# Side-chain replacements in a minibinder against tRNA-(Ms[2]io[6]A)-hydroxylase

The site on this bacterial tRNA-(Ms[2]io[6]A)-hydroxylase posed a problem of mixed chemistry. Its largely helical surface placed alanine, threonine and leucine beside arginine and glutamate, so a binder had to cover nonpolar groups while accommodating both kinds of charge.

Target sequence: MILHSATPPDWLDRILASFDEFLKDHASCEKKASGMALSIASHYPDRPALLNAMAELAVEELSHYREVIRLLTRRGMQPGPDLRDDYVKGLNRLIRQEPFYLLDRLLIAAIIERRGHERFGMIATALDPGPEQRFYASITLSEGRHFELFLNLAIDAHPQVDVQARLEALCASEAELLAAQPLAPKLH

Starting binder, 89 residues: MLTKDEIFERLSEYDEPAAETAELIKRYRDSADLDDEDDYLDFKRFMDEAIEYFRDFDELSDDDRDDVLDLLRELRDLFFEDFDFDDDF

Predicted structure:
């Protein structure tokens, strides 16, 4: 699905100017993504396709975390504490109660992955040739696959719901939340 | 039979996901040392990832998705035919 706003070049300039701090935030984001996948898995043990998909995703997100840790340690850096993510918190406040809870969780996850696809792609394009550039190219593709995964899971779980209409509404809210975020060396 | 450049050109004529992926592939290839076995295997995995990304991509018609997949698979074959690691019999 198409996001309602593009990331401004100012964000990329800030990431590149403070890349070590961005790496710390990125590691935290990957760790949290693995936790989110495991949380969905633990809440829906009676949905085998969802359970298997979330378990596999959790492993993949931890492998990304491991790679960002390797980038940090190669640079002589340490991971930092998990930082507040008001963008993700704002999106999570939009999650409706049953019977739409799972739908909204999956769609919000899809939107976050699609924003990651855009932003990691911007980083991959801007970095000088090398292992960091190649890593960010690889996770750009992974984020795109994760968007499709979450969207397809949402459609499969709610076959009688206009999923596209809900995704569109959530994307409109995402654009407002993103525009409200301060310029900082953070993925969001 | 298409050349690598012709495949890149055709991918670049599609909408955003395919054109962006073609650019990512070009930059990956230019960055990697494909005489190094680890970089060669990493690039091969990257090409496989690109193909997987499009396999279930819903925003293309079935015909366009098939065309993008065919182009990516041919591109992968061309990249891995041109290196010493592909001279095995």
């Amino acid at each position: 699905m198409i996001l309602h706003s593009a990331t401004p070049p100012d964000w990329l300039d800030r990431i590149l100017a403070s890349f070590d701090e961005f790496l710390k935030d990125h590691a935290s984001c990957e760790k949290k993504a693995s936790g989110m996948a495991l949380s969905i898995a633990s809440h829906y043990p009676d949905r085998p396709a969802l359970l298997n998909a979330m378990a596999e995703l959790a492993v993949e997100e931890l492998s990304h975390y491991r790679e960002v840790i390797r980038l940090l340690t190669r640079r002589g850096m340490q991971p930092g504490p998990d930082l507040r993510d008001d963008y993700v918190k704002g999106l999570n406040r939009l999650i409706r109660q049953e019977p739409f809870y799972l739908l909204d969780r999956l769609l919000i996850a899809a939107i976050i992955e699609r924003r990651g696809h855009e932003r990691f792609g911007m980083i991959a394009t801007a970095l000088d040739p090398g292992p960091e550039q190649r890593f960010y190219a690889s996770i750009t593709l992974s984020e795109g696959r994760h968007f499709e995964l979450f969207l397809n899971l949402a459609i499969d779980a709610h076959p009688q719901v206009d999923v596209q209409a809900r995704l569109e509404a959530l994307c409109a809210s995402e654009a407002e939340l993103l525009a409200a975020q301060p310029l900082a060396p953070k993925l969001h | 039979m298409l050349t690598k450049d012709e495949i890149f050109e055709r991918l670049s004529e599609y909408d955003e996901p395919a054109a962006e992926t073609a650019e990512l592939i070009k930059r990956y290839r230019d960055s990697a040392d494909l005489d190094d076995e680890d970089d060669y295997l990493d690039f091969k995995r990257f090409m496989d990832e690109a193909i997987e990304y499009f396999r279930d991509f819903d925003e293309l018609s079935d015909d366009d998705r098939d065309d993008v997949l065919d182009l990516l698979r041919e591109l992968r074959d061309l990249f891995f035919e041109d290196f010493d690691f592909d001279d095995d019999f």

All structures and effects on binding described here were computed, and none was measured in a laboratory. Each trial modified the best binder so far, called the parent sequence.

## Trial 1: A50I+F57Y

Binder Ala50, in helix 3, grazed target Leu141, and binder loop residue Phe57 grazed target Glu148. Predicted binding after A50I+F57Y was worse than that of the parent sequence. No reliable pose emerged, so crowding by the larger side chains remained a conjecture.

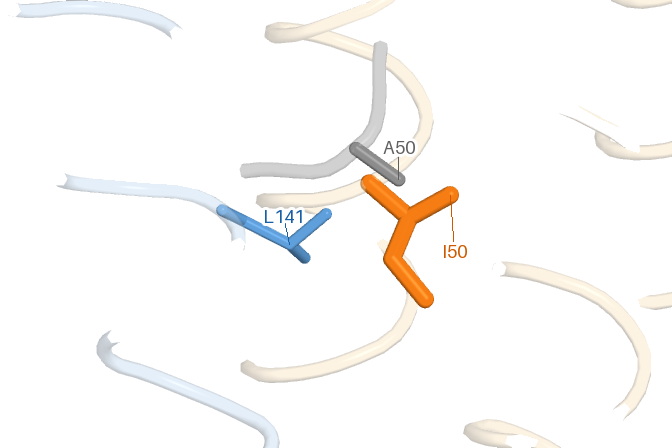
A50I near target Leu141, with the old side chain gray, the new one orange and the target blue. In every panel, a dashed line is a polar contact in that particular model; the description keeps to bonds found in a majority of the models.

## Trial 2: Y28F+E49Q+Y53F

Binder Tyr28 rested on target Arg134, binder Glu49 formed a salt bridge with target Arg145, and binder Tyr53 covered target Leu141, Gly144 and Arg145. Relative to the parent sequence, the replacements weakened the modelled interaction. The new contacts were uncertain, and the effects of removing two hydroxyls and a charge could not be separated.

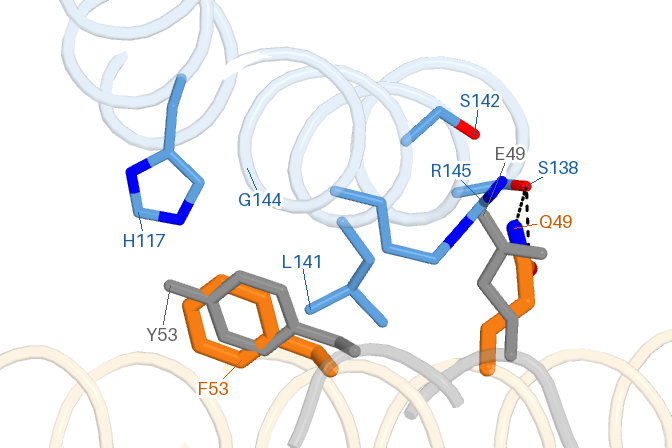
Y53F and E49Q with target Leu141, Ser142, Gly144 and Arg145.

## Trial 3: A50G+E59D

These replacements shortened binder Ala50, near target Leu141, and binder loop residue Glu59, which brushed target Met1, Ile2 and Arg114. Calculations indicated that the pair disfavored complex formation. The binder could not be placed reliably; glycine may have loosened helix 3, or aspartate may have lacked reach.

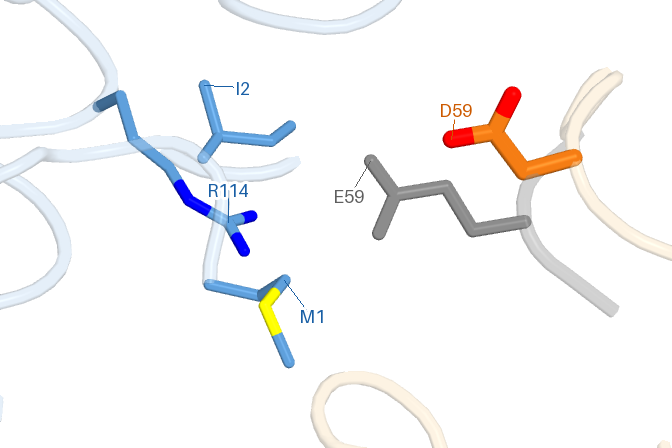
E59D with target Met1, Ile2 and Arg114.

## Trial 4: L24I+E59Q

Binder Leu24, in helix 2, lay against target Ala137 and Thr140, while binder Glu59 sat near target Arg114. The variant showed a predicted loss in affinity. Its geometry was unresolved, leaving isoleucine's branching near the backbone and the missing charge as possible causes.

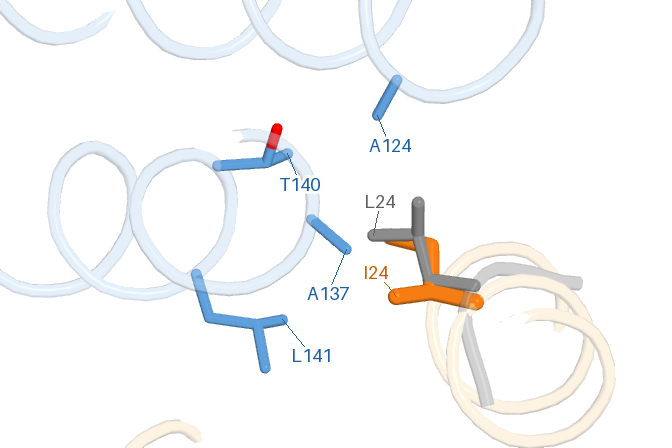
L24I with target Ala124, Ala137, Thr140 and Leu141.

## Trial 5: F46Y+E49R

In binder helix 3, Phe46 covered target Ala137, Ser138 and Leu141, and neighboring Glu49 paired with target Arg145. Binding after F46Y+E49R was computed to be worse than the parent's. No dependable structure resulted, although either burying a hydroxyl or facing arginine with arginine could have been costly.

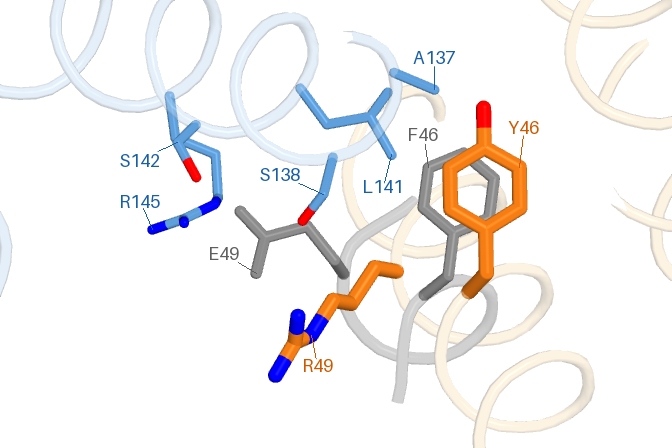
E49R and F46Y with target Ala137, Ser138, Leu141 and Arg145.

## Trial 6: Y28Q+D58K

Binder Tyr28, in helix 2, contacted target Arg134, and binder loop residue Asp58 lay near the like charge of target Glu148. The replacements made the predicted interaction weaker and left the pose uncertain. Losing the aromatic ring may have outweighed any benefit from reversing the charge.

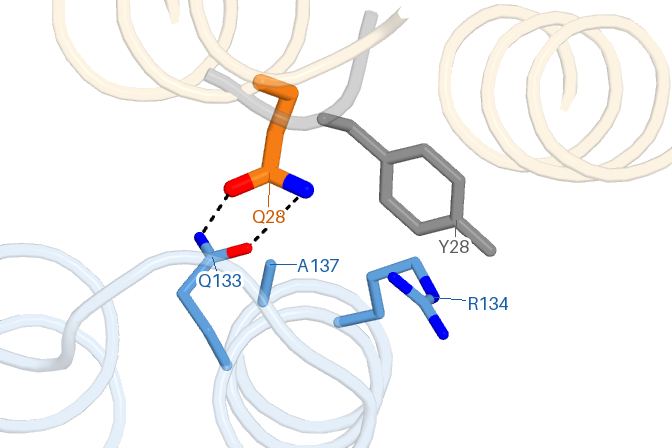
Y28Q with target Gln133, Arg134 and Ala137.

## Trial 7: S31T+D58F+E59Y

Binder Ser31, in helix 2, hydrogen-bonded to target Gln133, Arg134 and the Gly130 backbone; binder Asp58 and Glu59 lay near target Glu148 and Arg114, respectively. In the calculations, this combination disfavored association. Without trustworthy contacts, crowding at position 31 could not be distinguished from the effect of two new aromatic rings.

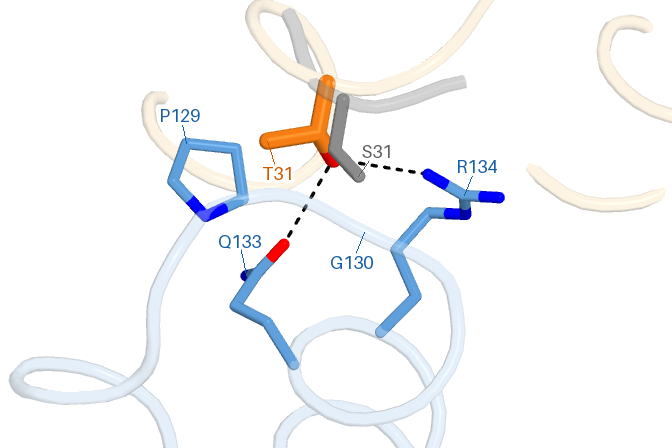
S31T with target Pro129, Gly130, Gln133 and Arg134.

## Trial 8: L24F+Y53R

Binder Leu24 met target Ala137 and Thr140, and binder Tyr53 spanned target Leu141, Gly144 and Arg145. The result was a loss in computed affinity. No clear arrangement emerged; phenylalanine may have been too bulky, or arginine a poor substitute for the tyrosine ring.

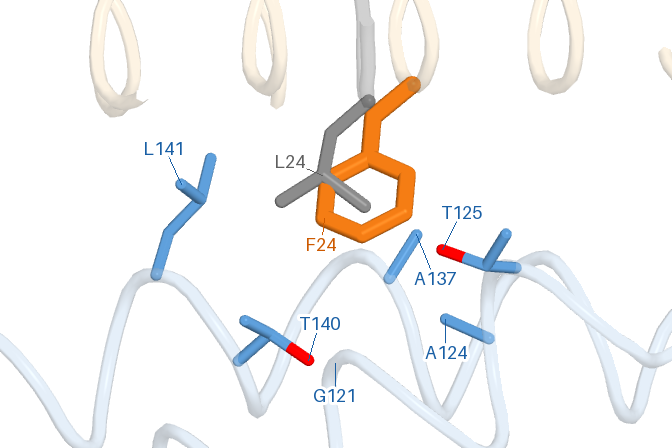
L24F with target Ala124, Thr125, Ala137, Thr140 and Leu141.

## Trial 9: E49L

Besides pairing with target Arg145, binder Glu49 touched Leu141, hydrogen-bonded to Ser142 and lay near Glu60, all on the target. Predicted binding after E49L was on par with that of the parent sequence, which was retained. Leucine contacted target Ser138 and Leu141, while binder Leu24 left target Thr140. Nonpolar packing and reduced repulsion probably offset the lost polar bonds.

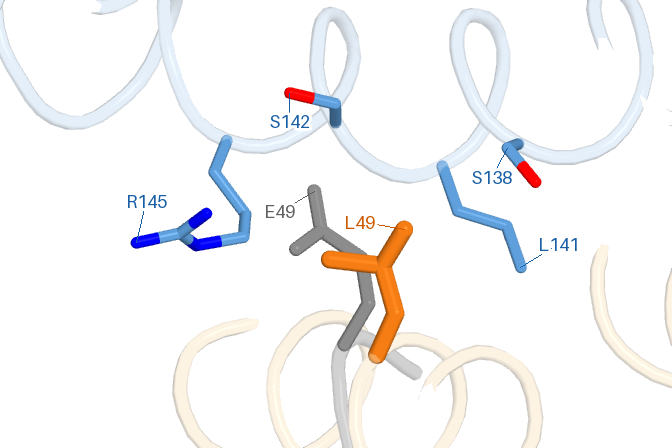
E49L with target Ser138, Leu141, Ser142 and Arg145.

## Trial 10: Y28F+E59D

Binder Tyr28 leaned on target Arg134, and binder Glu59 skimmed target Met1, Ile2 and Arg114. Together, these conservative replacements weakened the modelled interaction. The contacts were unresolved, but the result suggested that the hydroxyl, the longer acid or both mattered.

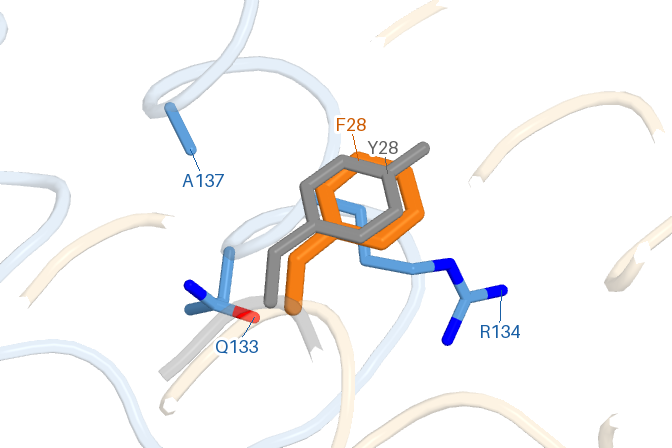
Y28F with target Gln133, Arg134 and Ala137.

## Trial 11: E59M

Binder Glu59, in marginal contact with target Met1, Ile2 and Arg114, was replaced alone. Calculations indicated that E59M disfavored complex formation, and they yielded no reliable pose. A carboxylate reaching toward target Arg114 may have been useful, consistent with the earlier variants at this position.

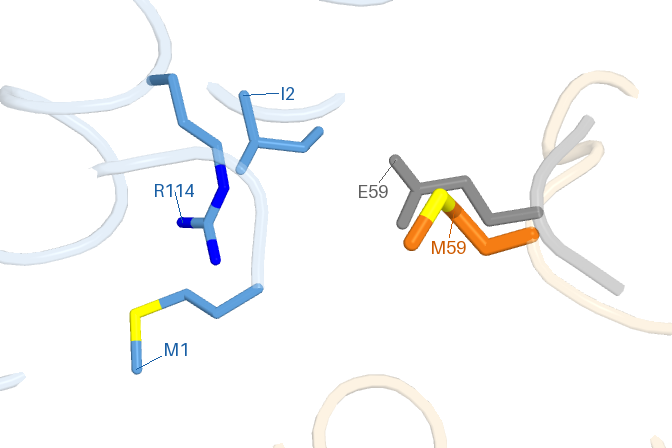
E59M with target Met1, Ile2 and Arg114.

## Trial 12: R27L

Binder Arg27, in helix 2, hydrogen-bonded to the target backbone at Ala124 and Leu127 and lay against target Thr125 and Gln133. R27L gave a large predicted gain in affinity and became the parent sequence.

Leucine kept the Gln133 contact. Elsewhere, binder Asp39 gained a salt bridge to target Arg134, binder Ser31 lost its side-chain hydrogen bond to that arginine, and binder Glu59 approached target Glu148. Leucine plausibly suited this uncharged patch because it packed without the cost of stripping water from a charged group.

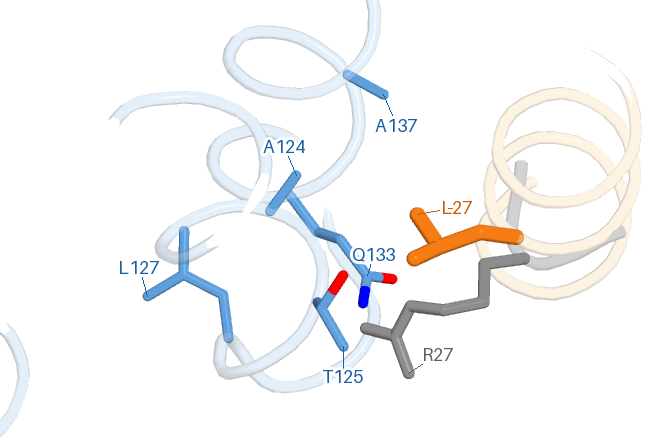
R27L with target Ala124, Thr125, Leu127 and Gln133.

## Trial 13: S31Q+D39P

Binder Ser31 hydrogen-bonded to target Gly130 and Gln133, while binder Asp39, in helix 3, paired with target Arg134. Binding after S31Q+D39P was predicted to be far worse than the parent's, with no credible placement. Glutamine may have overfilled the serine's niche, and proline removed a charge and could have distorted the helix.

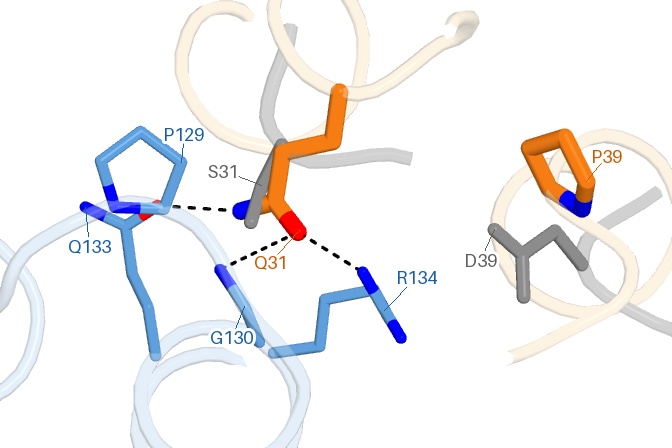
S31Q and D39P with target Pro129, Gly130, Gln133 and Arg134.

## Trial 14: L27V+E52L+Y53F

Binder Leu27 touched target Gln133; in binder helix 3, Glu52 met target Arg145 and Tyr53 covered target Leu141, Gly144 and Arg145. The replacements made the computed interaction much weaker. Val27 and Leu52 kept their partners, but the binder shifted: its Phe53 and Leu24 lost target Leu141, and its Phe57 lost target Glu148. Poorer packing was a likely cause, though no replacement was isolated.

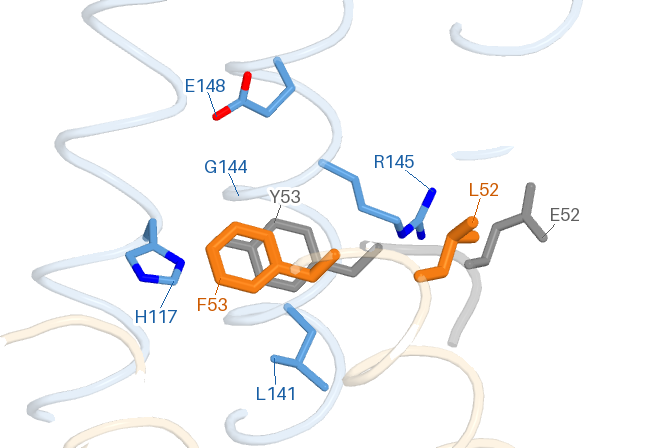
Y53F and E52L with target Leu141, Gly144, Arg145 and Glu148.

## Trial 15: T21F+E59L

Binder Thr21, in helix 2, scarcely reached target Leu141, and binder Glu59 now formed a salt bridge with target Arg114. According to the calculations, T21F+E59L disfavored association. Phe21 packed against target Leu141 and Leu59 against target Glu148. Binder Glu20 and Tyr53 gained contacts, whereas binder Leu24, Phe46 and Glu52 lost some. The new packing apparently did not repay these losses and the missing salt bridge.

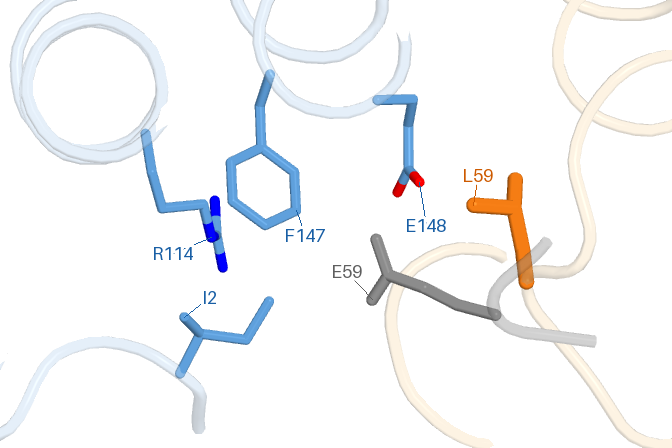
E59L with target Ile2, Arg114, Phe147 and Glu148.

## Trial 16: E52R+D56S+F57V

Binder Glu52 rested on target Arg145, binder Asp56 at the end of helix 3 grazed target Asn152, and binder Phe57 lay on target Glu148. The variant gained predicted affinity and was carried forward. Arg52 packed against target Arg145 despite their like charges, and Ser56 met target Glu148, which Val57 only brushed. Reducing negative charge near that glutamate may have helped, but individual contributions were unknown.

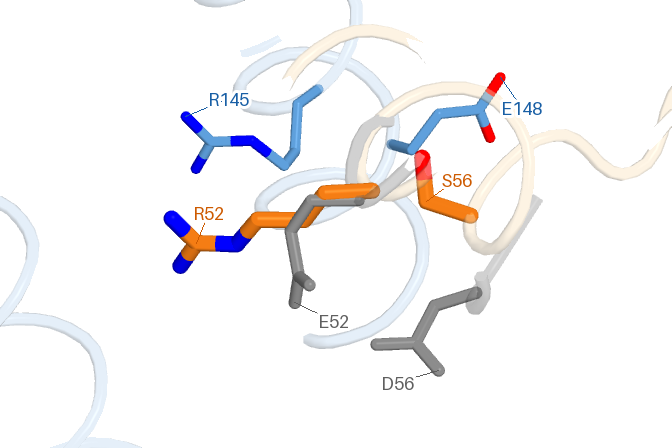
E52R and D56S with target Arg145 and Glu148.

## Trial 17: D58S+D82K

In the binder's loops, Asp58 faced target Glu148 and Asp82 had no persistent target contact. Modelled binding after D58S+D82K was better than the parent's, and both replacements were kept. Ser58 hydrogen-bonded to target Glu148 through its side chain and backbone, Lys82 found no stable partner, and binder Leu24 and Tyr53 lost target Leu141. Exchanging repulsion for hydrogen bonds was a plausible explanation, although a longer-range effect of Lys82 was not excluded.

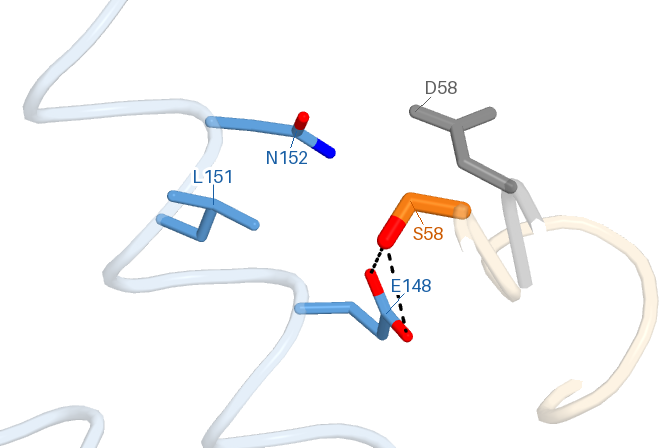
D58S with target Glu148, Leu151 and Asn152.

## Trial 18: Y40A+F54M

Neither Tyr40 nor Phe54, in binder helix 3, consistently touched the target. Y40A+F54M strengthened the predicted interaction and was retained. The new side chains also lacked lasting target contacts, but binder Tyr53 regained target Leu141 and binder Asp39 lost its salt bridge to target Arg134. These changes did not clearly explain the gain.

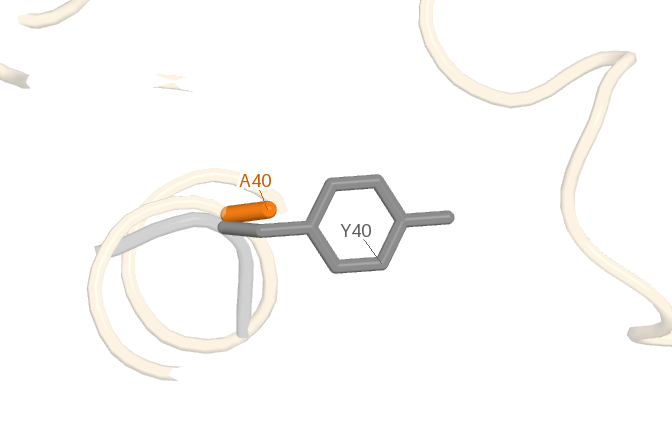
Y40A, with no target residue close enough to be drawn.

## The design carrying R27L+Y40A+E52R+F54M+D56S+F57V+D58S+D82K

The best design overall had a confidently modelled interface and was predicted to bind far better than the starting binder.

Final sequence: MLTKDEIFERLSEYDEPAAETAELIKLYRDSADLDDEDDALDFKRFMDEAIRYMRSVSELSDDDRDDVLDLLRELRDLFFEKFDFDDDF

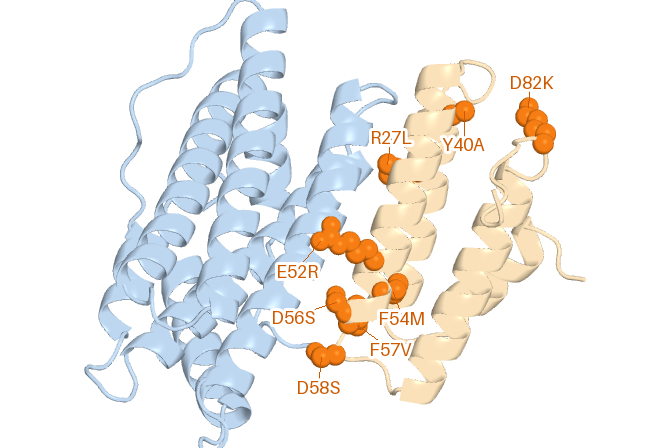
The final complex, with the target pale blue, the binder pale orange and side chains differing from the start as orange spheres.

## What the predictions favored

On binder helix 2, the predictions favored leucine at position 24 against target Ala137 and Thr140, and at position 27 against target Thr125 and Gln133. R27L was the only gain traced to a single replacement. Binder Tyr28 covered target Arg134, and the small, polar binder Ser31 hydrogen-bonded to target Gly130, Gln133 and Arg134.

On binder helix 3, the aromatic Phe46 and Tyr53 covered the target surface around Leu141, while position 49 accepted either a salt-bridging glutamate or a nonpolar leucine. Near target Glu148, the favored binders carried serines in place of aspartates at 56 and 58, yet kept Glu59 to pair with target Arg114.

The predictions argued against arginine at binder position 27 and methionine at 59. Less directly, since the evidence came from combined replacements, they also discouraged enlarging binder Ser31, introducing proline or glycine into helix 3, and altering binder Leu24, Tyr28, Phe46 or Tyr53, even conservatively.